# Side-chain choices in a minibinder for polysialic acid O-acetyltransferase

The target is polysialic acid O-acetyltransferase from *Flavobacterium bizetiae*.

Target sequence: MLSSGIRILTGDSHSIIDLNSETRINYASNVKIGSHVWIGLDSLILKGVEIGKDSIVGSKSILTKKYGSNVIIAGSPAKIIKENITWDRERTYI

Starting binder sequence: QHARVDESPGRVTIRVRSLTLTIDIEDDSAGIDVEDDDPDRDYEIRMRFRRVGDGRRIEVTIPIYDVRASPSGERRLIATVTVVVTVRLQ

Here is the predicted structure of the unmutated complex.
Amino acid sequence: MLSSGIRILTGDSHSIIDLNSETRINYASNVKIGSHVWIGLDSLILKGVEIGKDSIVGSKSILTKKYGSNVIIAGSPAKIIKENITWDRERTYI
Amino acid sequence: QHARVDESPGRVTIRVRSLTLTIDIEDDSAGIDVEDDDPDRDYEIRMRFRRVGDGRRIEVTIPIYDVRASPSGERRLIATVTVVVTVRLQ
């Protein structure tokens, strides 16, 4: 399920320099969001983030890591708060 | 700025500068893949979704910004892509 207000950043805008090598270490990284992912309103997805299929991202979350499938992810910075889940938008009335 | 948009059944591919954005639409969900060929890139991509028509179509609006367009860190809009995708029922 897709919500409005989703932002994806591919880089950090500024360089972080390793003092030993004198080279930049915070280069941009790709972003991959799997199928059947529910991203809550106003969530921010940073460089290098991966979200596996069927996962849920809470509203106003800041994603910073590679997250697996079938998890609930929330917070700033976002963490896995529940595993082994899926979701279904459809409601069934009897 | 010029964005190139390729559409096929269930997929939209957007290319602007070094950025390739792929959106795969299935049923009521989408996969999103963001790739950049320039390791020194800084982009901000926003996505807005709005159901249109009879509710079986989704308008996706994607403003894309170059974040390193200014020394002050101000972002610059380099493209806005709008596509309408039909949601398929299974």

Every structure and outcome here is a computed prediction, and none has been tested by experiment.

## 1. E35N/R41I/D42E

Q: Relative to the starting design, would E35N/R41I/D42E be expected to raise or lower binding?

A: Neither; predicted binding is about the same, so the start remains the working design. Binder Asn35 still rests against target Asn30, and Ile41 stays peripheral. Binder Glu42 loses aspartate's hydrogen bonds to the backbone of target Asp12 and Ser13, and binder Asp40 loses its salt bridge to target Arg24. The contacts do not explain why these losses cost so little.

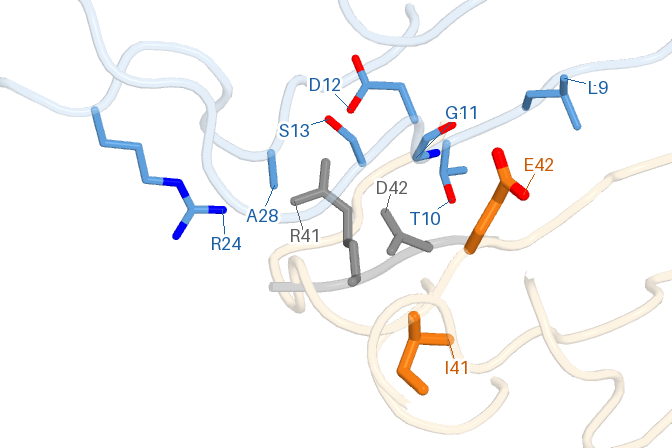
D42E and R41I near target Thr10, Gly11, Asp12 and Ser13, with old side chains gray, new ones orange and target residues blue. In every panel, a dashed line is a polar contact in that particular model; a bond that most other predictions lack is treated as absent in the text.

## 2. D33L/D40N/R41Q

Q: Would D33L/D40N/R41Q make the binder better?

A: Probably not; it is predicted to be worse and cannot be placed reliably on the target. Neutralizing binder Asp40 removes the charge that pairs with target Arg24, a plausible cost, though any of the three replacements could contribute.

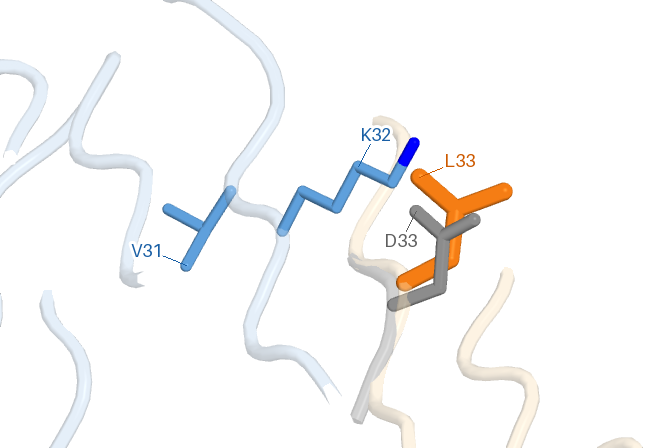
D33L beside target Val31 and Lys32.

## 3. R41E

Q: True or false: the R41E variant would outperform the working design.

A: True, it is predicted to bind better, and it becomes the working design. Binder residue 41 only grazes target Thr10 and Ala28, before and after. The gains appear elsewhere: binder Asp36 now packs against and hydrogen-bonds to target Thr10, and the backbone of binder Val67 bonds to target Ser13. The charge reversal may help indirectly, by settling the binder's loop.

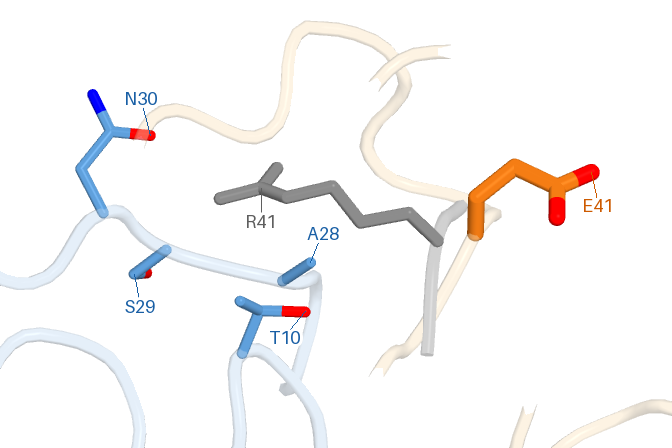
R41E with target Thr10, Ala28, Ser29 and Asn30.

## 4. D33H

Q: Good or bad for binding: D33H?

A: Bad, by prediction. In the working design, binder Asp33 forms a salt bridge with target Lys32. Histidine touches that lysine but offers no negative charge, which probably explains the decline.

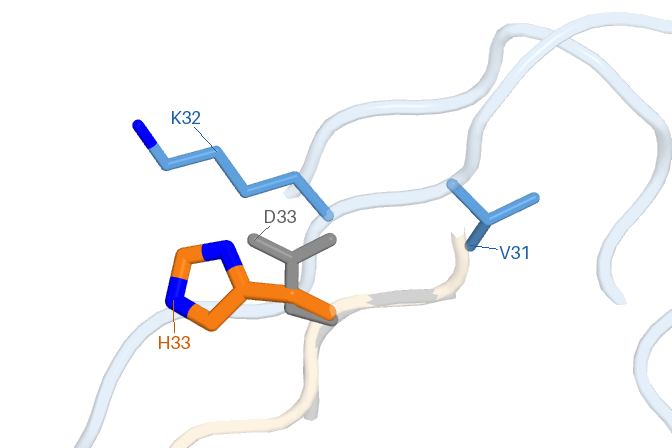
D33H beside target Val31 and Lys32.

## 5. D27R/S29G/G31S

Q: Claim: D27R/S29G/G31S gives a better binder than the working design. Agree or disagree?

A: Disagree; its computed binding is worse. Binder residue 27 has no lasting target contact either way, and Ser31 adds packing against target Gly34 and Ser35. Binder Gly29, however, gives up serine's packing against target His36 and its hydrogen bond to that residue's backbone, making S29G the leading suspect.

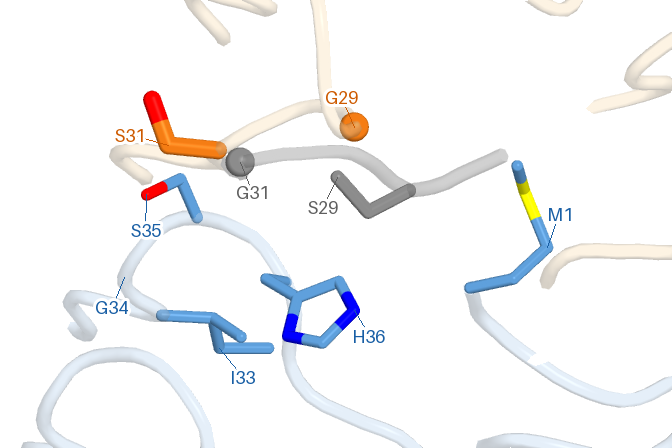
G31S and S29G near target Gly34, Ser35 and His36.

## 6. S29G

Q: Would S29G alone be expected to raise or lower binding?

A: Lower it, most likely, and by a lot. No dependable bound arrangement emerges. Glycine removes the side chain that holds target His36 and may also loosen the binder's strand. The milder decline in variant 5 suggests that D27R, G31S or both cushion this loss.

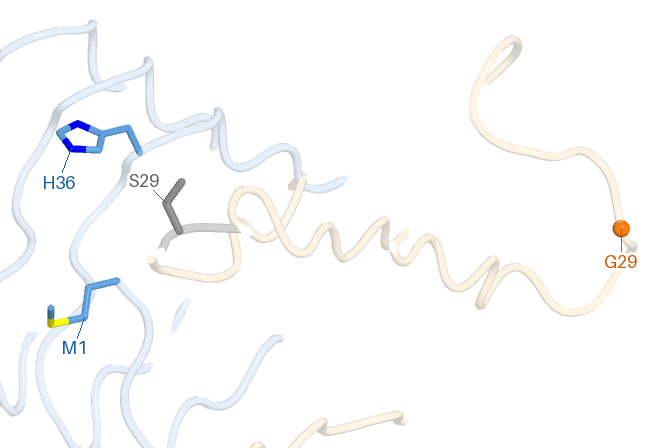
S29G overlaid on the working design's pose, near target Met1 and His36.

## 7. D42Y

Q: Would D42Y improve the binder?

A: Probably not; it looks worse in the model. Binder Asp42 hydrogen-bonds to the backbone of target Asp12 and Ser13 and forms a salt bridge with target Arg24. Tyrosine touches more of the target and hydrogen-bonds to Arg24, but sacrifices both the backbone bonds and the charge pairing. Broader contact apparently cannot replace a well-placed carboxylate.

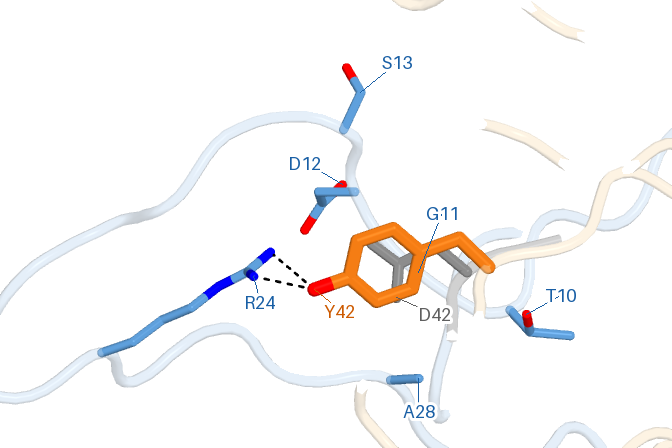
D42Y among target Gly11, Asp12, Ser13, Arg24 and Ala28.

## 8. V34D/E44L/F49W

Q: True or false: V34D/E44L/F49W would bind the target better than the working design.

A: False, it is predicted to underperform badly, with no reliable placement. V34D puts a charge where valine meets hydrophobic target Ile8 and Val31. E44L removes the salt-bridge partner of target Arg7, and F49W enlarges the ring beside target Leu2. Each could hurt, and their effects cannot be separated.

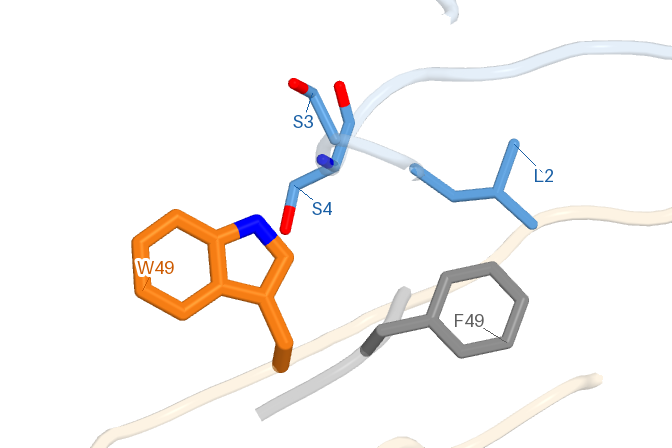
F49W overlaid on the working design's pose, near target Leu2, Ser3 and Ser4.

## 9. E35N/D36E/D42M

Q: Is E35N/D36E/D42M good or bad for binding?

A: Bad, as modelled. Binder Asn35 gains a hydrogen bond to target Asn30, but binder Glu36 loses aspartate's hold on target Thr10. Binder Met42 lies against the target loop from Gly11 to Ser13 without hydrogen-bonding to it or pairing with target Arg24. The lost polar contacts plausibly outweigh the new one.

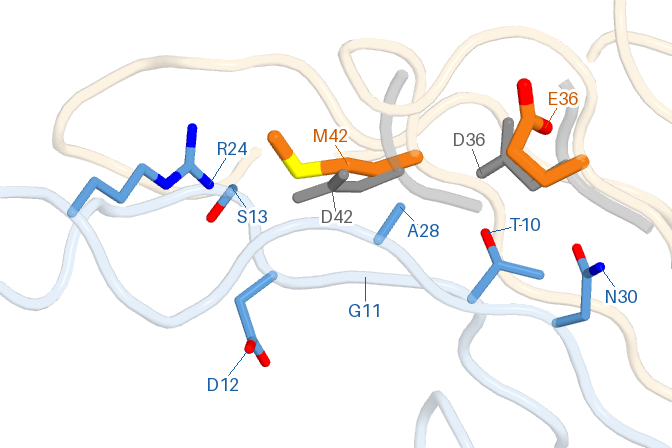
D42M and D36E with target Thr10, Asp12, Ser13, Arg24 and Asn30.

## 10. D42N

Q: Claim: the D42N variant is a better binder than the working design. Agree or disagree?

A: Disagree; it is expected to bind worse. Binder Asn42 keeps the hydrogen bond to the backbone of target Asp12, but loses the one to Ser13 and the salt bridge to Arg24. Binder Asp33 also loses its pairing with target Lys32. Since asparagine is nearly aspartate's size, this points to the carboxylate itself as important.

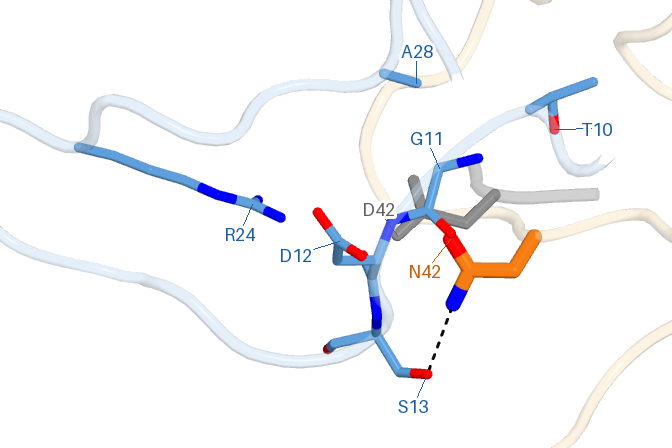
D42N near target Gly11, Asp12, Ser13 and Arg24.

## 11. S29G/R46D/V67D

Q: Should we expect S29G/R46D/V67D to raise or lower binding?

A: Lower it sharply, the prediction says, and the binder's position becomes uncertain. Binder Arg46 sits near target Arg7, so reversing its charge could ease repulsion, while V67D adds a charge beside target Ser13. But S29G is very damaging alone, so we learn little about its companions.

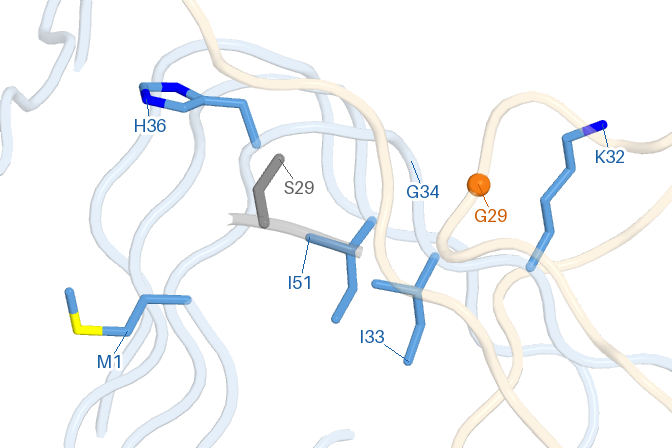
S29G overlaid on the working design's pose, with target Met1, Gly34 and His36.

## 12. E41K

Q: Would E41K make the binder better?

A: Probably not; modelled binding is worse. Binder Lys41, like glutamate, only brushes target Thr10 and Ala28, yet the bond from binder Val67's backbone to target Ser13 disappears. Both lysine and arginine trail glutamate here, suggesting that charge matters even with little direct contact.

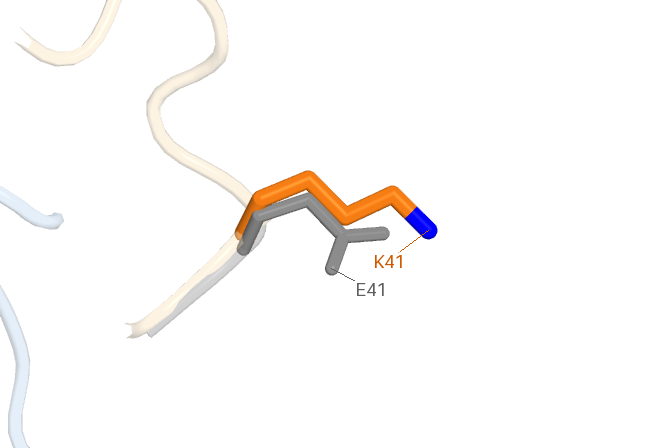
E41K, with no target residue close enough to be drawn.

## 13. V34M

Q: True or false: the V34M variant would outperform the working design.

A: False, it is predicted to fall far short. Binder Met34 keeps valine's packing against target Ile8 and Val31 and its backbone bond to Val31, and also reaches target Thr10. Meanwhile, binder Val67 and Arg68 lose their hydrogen bonds to target Ser13. The longer side chain may shift the binder, although the contacts hardly explain so large a drop.

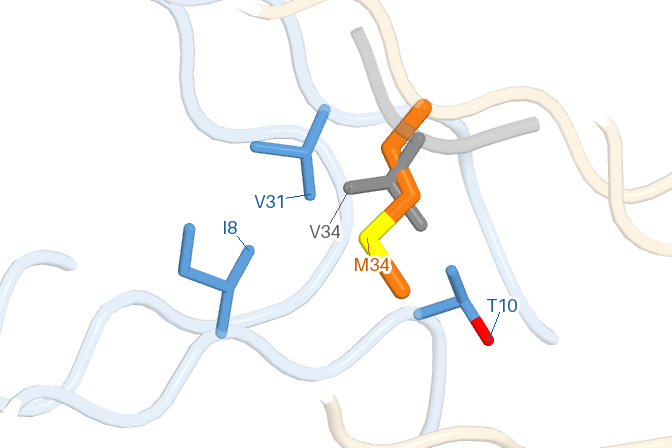
V34M with target Ile8, Thr10 and Val31.

## 14. S29M/G31S/E35K

Q: Good or bad for binding: S29M/G31S/E35K?

A: Bad, according to the model. Binder Met29 still touches target His36 but lacks serine's hydrogen bond. Binder Ser31 again meets target Gly34 and Ser35, and binder Lys35 keeps contact with target Asn30. Either the lost hydroxyl or the reversed charge could be responsible.

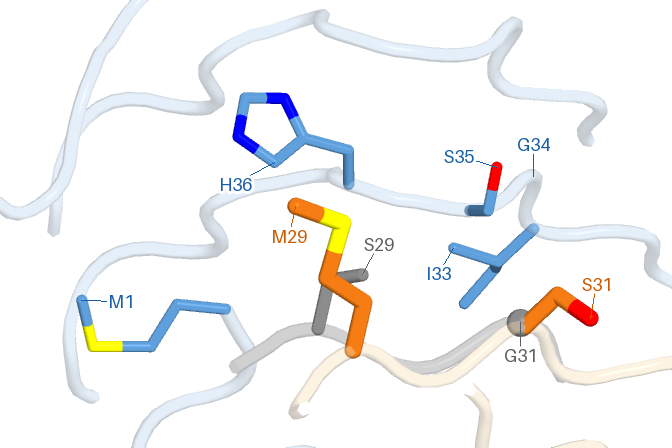
S29M and G31S near target Gly34, Ser35 and His36.

## 15. D27R/G31S/D36L

Q: Claim: D27R/G31S/D36L binds better than the working design. Agree or disagree?

A: Agree, predicted binding improves, and all three replacements join R41E in the working design. Binder Leu36 trades aspartate's hydrogen bond to target Thr10 for wider packing across Thr10, Ala28 and Ser29, keeping its backbone bond to target Asn30. Binder Ser31 fits against target Gly34 and Ser35, while binder Arg27 makes no persistent contact.

Elsewhere, binder Met47 gains a backbone bond with target Gly5 and binder Ile58 reaches target Leu2, though binder Val34 leaves target Ile8. A closer fit along the strands may explain the gain, but no single replacement can claim it.

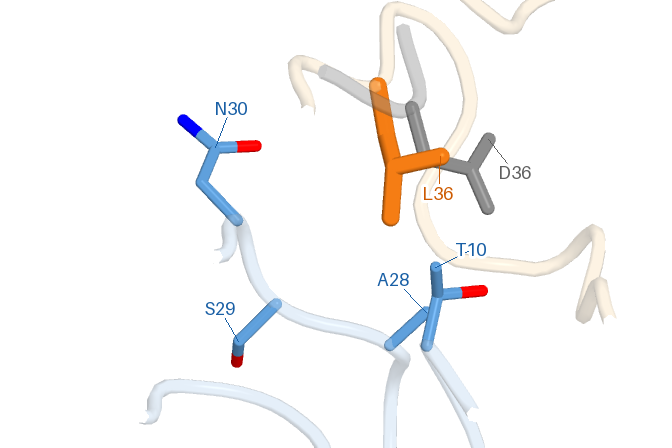
D36L with target Thr10, Ala28, Ser29 and Asn30.

## 16. S31D/I32S/L36W

Q: Relative to the working design, would S31D/I32S/L36W be expected to raise or lower binding?

A: Lower it greatly, most likely; the model finds no trustworthy placement. S31D introduces charge beside target Gly34 and Ser35, I32S removes a hydrophobic partner of target Ile33, and L36W may crowd target Thr10. Any of these could disrupt the strand pairing.

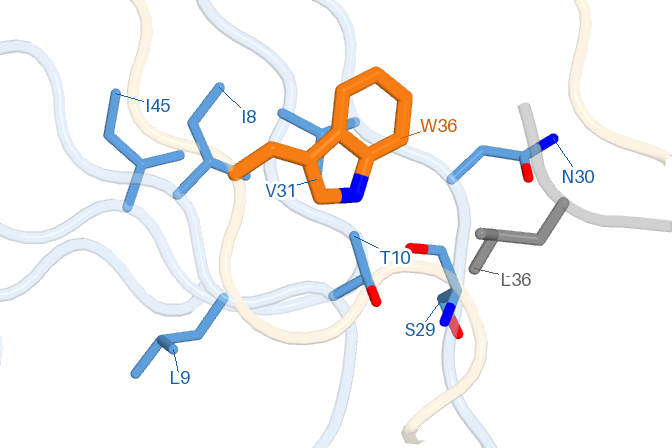
L36W overlaid on the working design's pose, near target Thr10, Ser29, Asn30 and Val31.

## 17. A30R/E35K/P39Q

Q: Would A30R/E35K/P39Q make the binder better?

A: Probably not; it is predicted to be far worse. Binder Arg30 only skims the target, Lys35 nearly loses target Asn30, and Gln39 exchanges proline's packing against target Tyr27 for added contact with Ala28. Farther away, binder Asp42, Met47 and Phe49 lose interactions with target Asp12, Gly5 and Leu2, respectively, suggesting a disturbance across the interface.

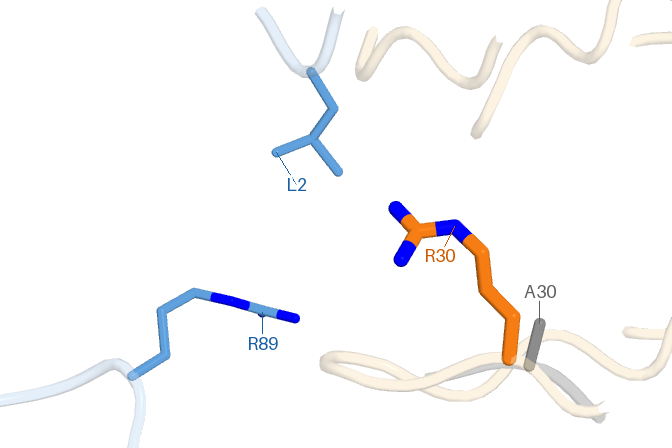
A30R with target Leu2 and Arg89.

## What this target wants

The best design is variant 15, carrying D27R/G31S/D36L/R41E. It is predicted to bind far better than the start, with a confidently modelled interface.

Final binder sequence: QHARVDESPGRVTIRVRSLTLTIDIERDSASIDVELDDPDEDYEIRMRFRRVGDGRRIEVTIPIYDVRASPSGERRLIATVTVVVTVRLQ

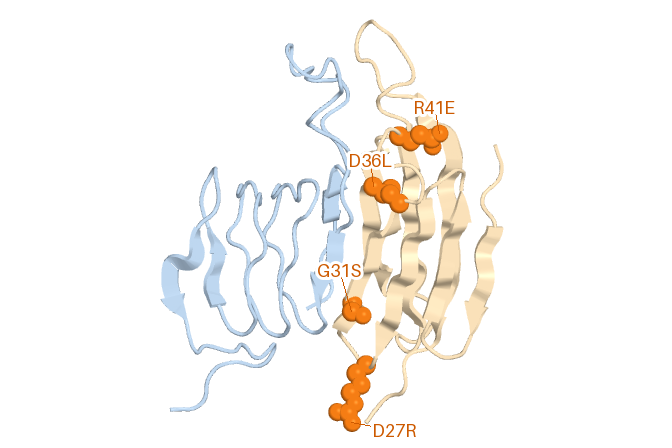
The final complex, with the target pale blue, the binder pale orange and side chains that differ from the start as orange spheres.

The predictions favor two binder strands that pair with the target's backbone. Binder Ile32 and Val34 bond to target Ile33 and Val31, while binder Tyr43, Ile45 and Met47 run along the target from Thr10 to Gly5. The favored binder side chains are isoleucine at 32, compact valine at 34, and serine at 29 against target His36. Binder Ser31 and Leu36 add packing, although their support comes as a group with Arg27.

The predictions also favor well-placed acids. Binder Asp42 grips the backbone of target Asp12 and Ser13 and, with binder Asp40, pairs with target Arg24. Binder Asp33 and Glu44 meet target Lys32 and Arg7, respectively, and binder Glu41 seems to help indirectly.

On the binder, the predictions argue against glycine at 29, methionine at 34, positive charge at 41, and losing the carboxylate at 33 or 42. They favor added packing only when the surrounding hydrogen bonds and charge pairs largely survive.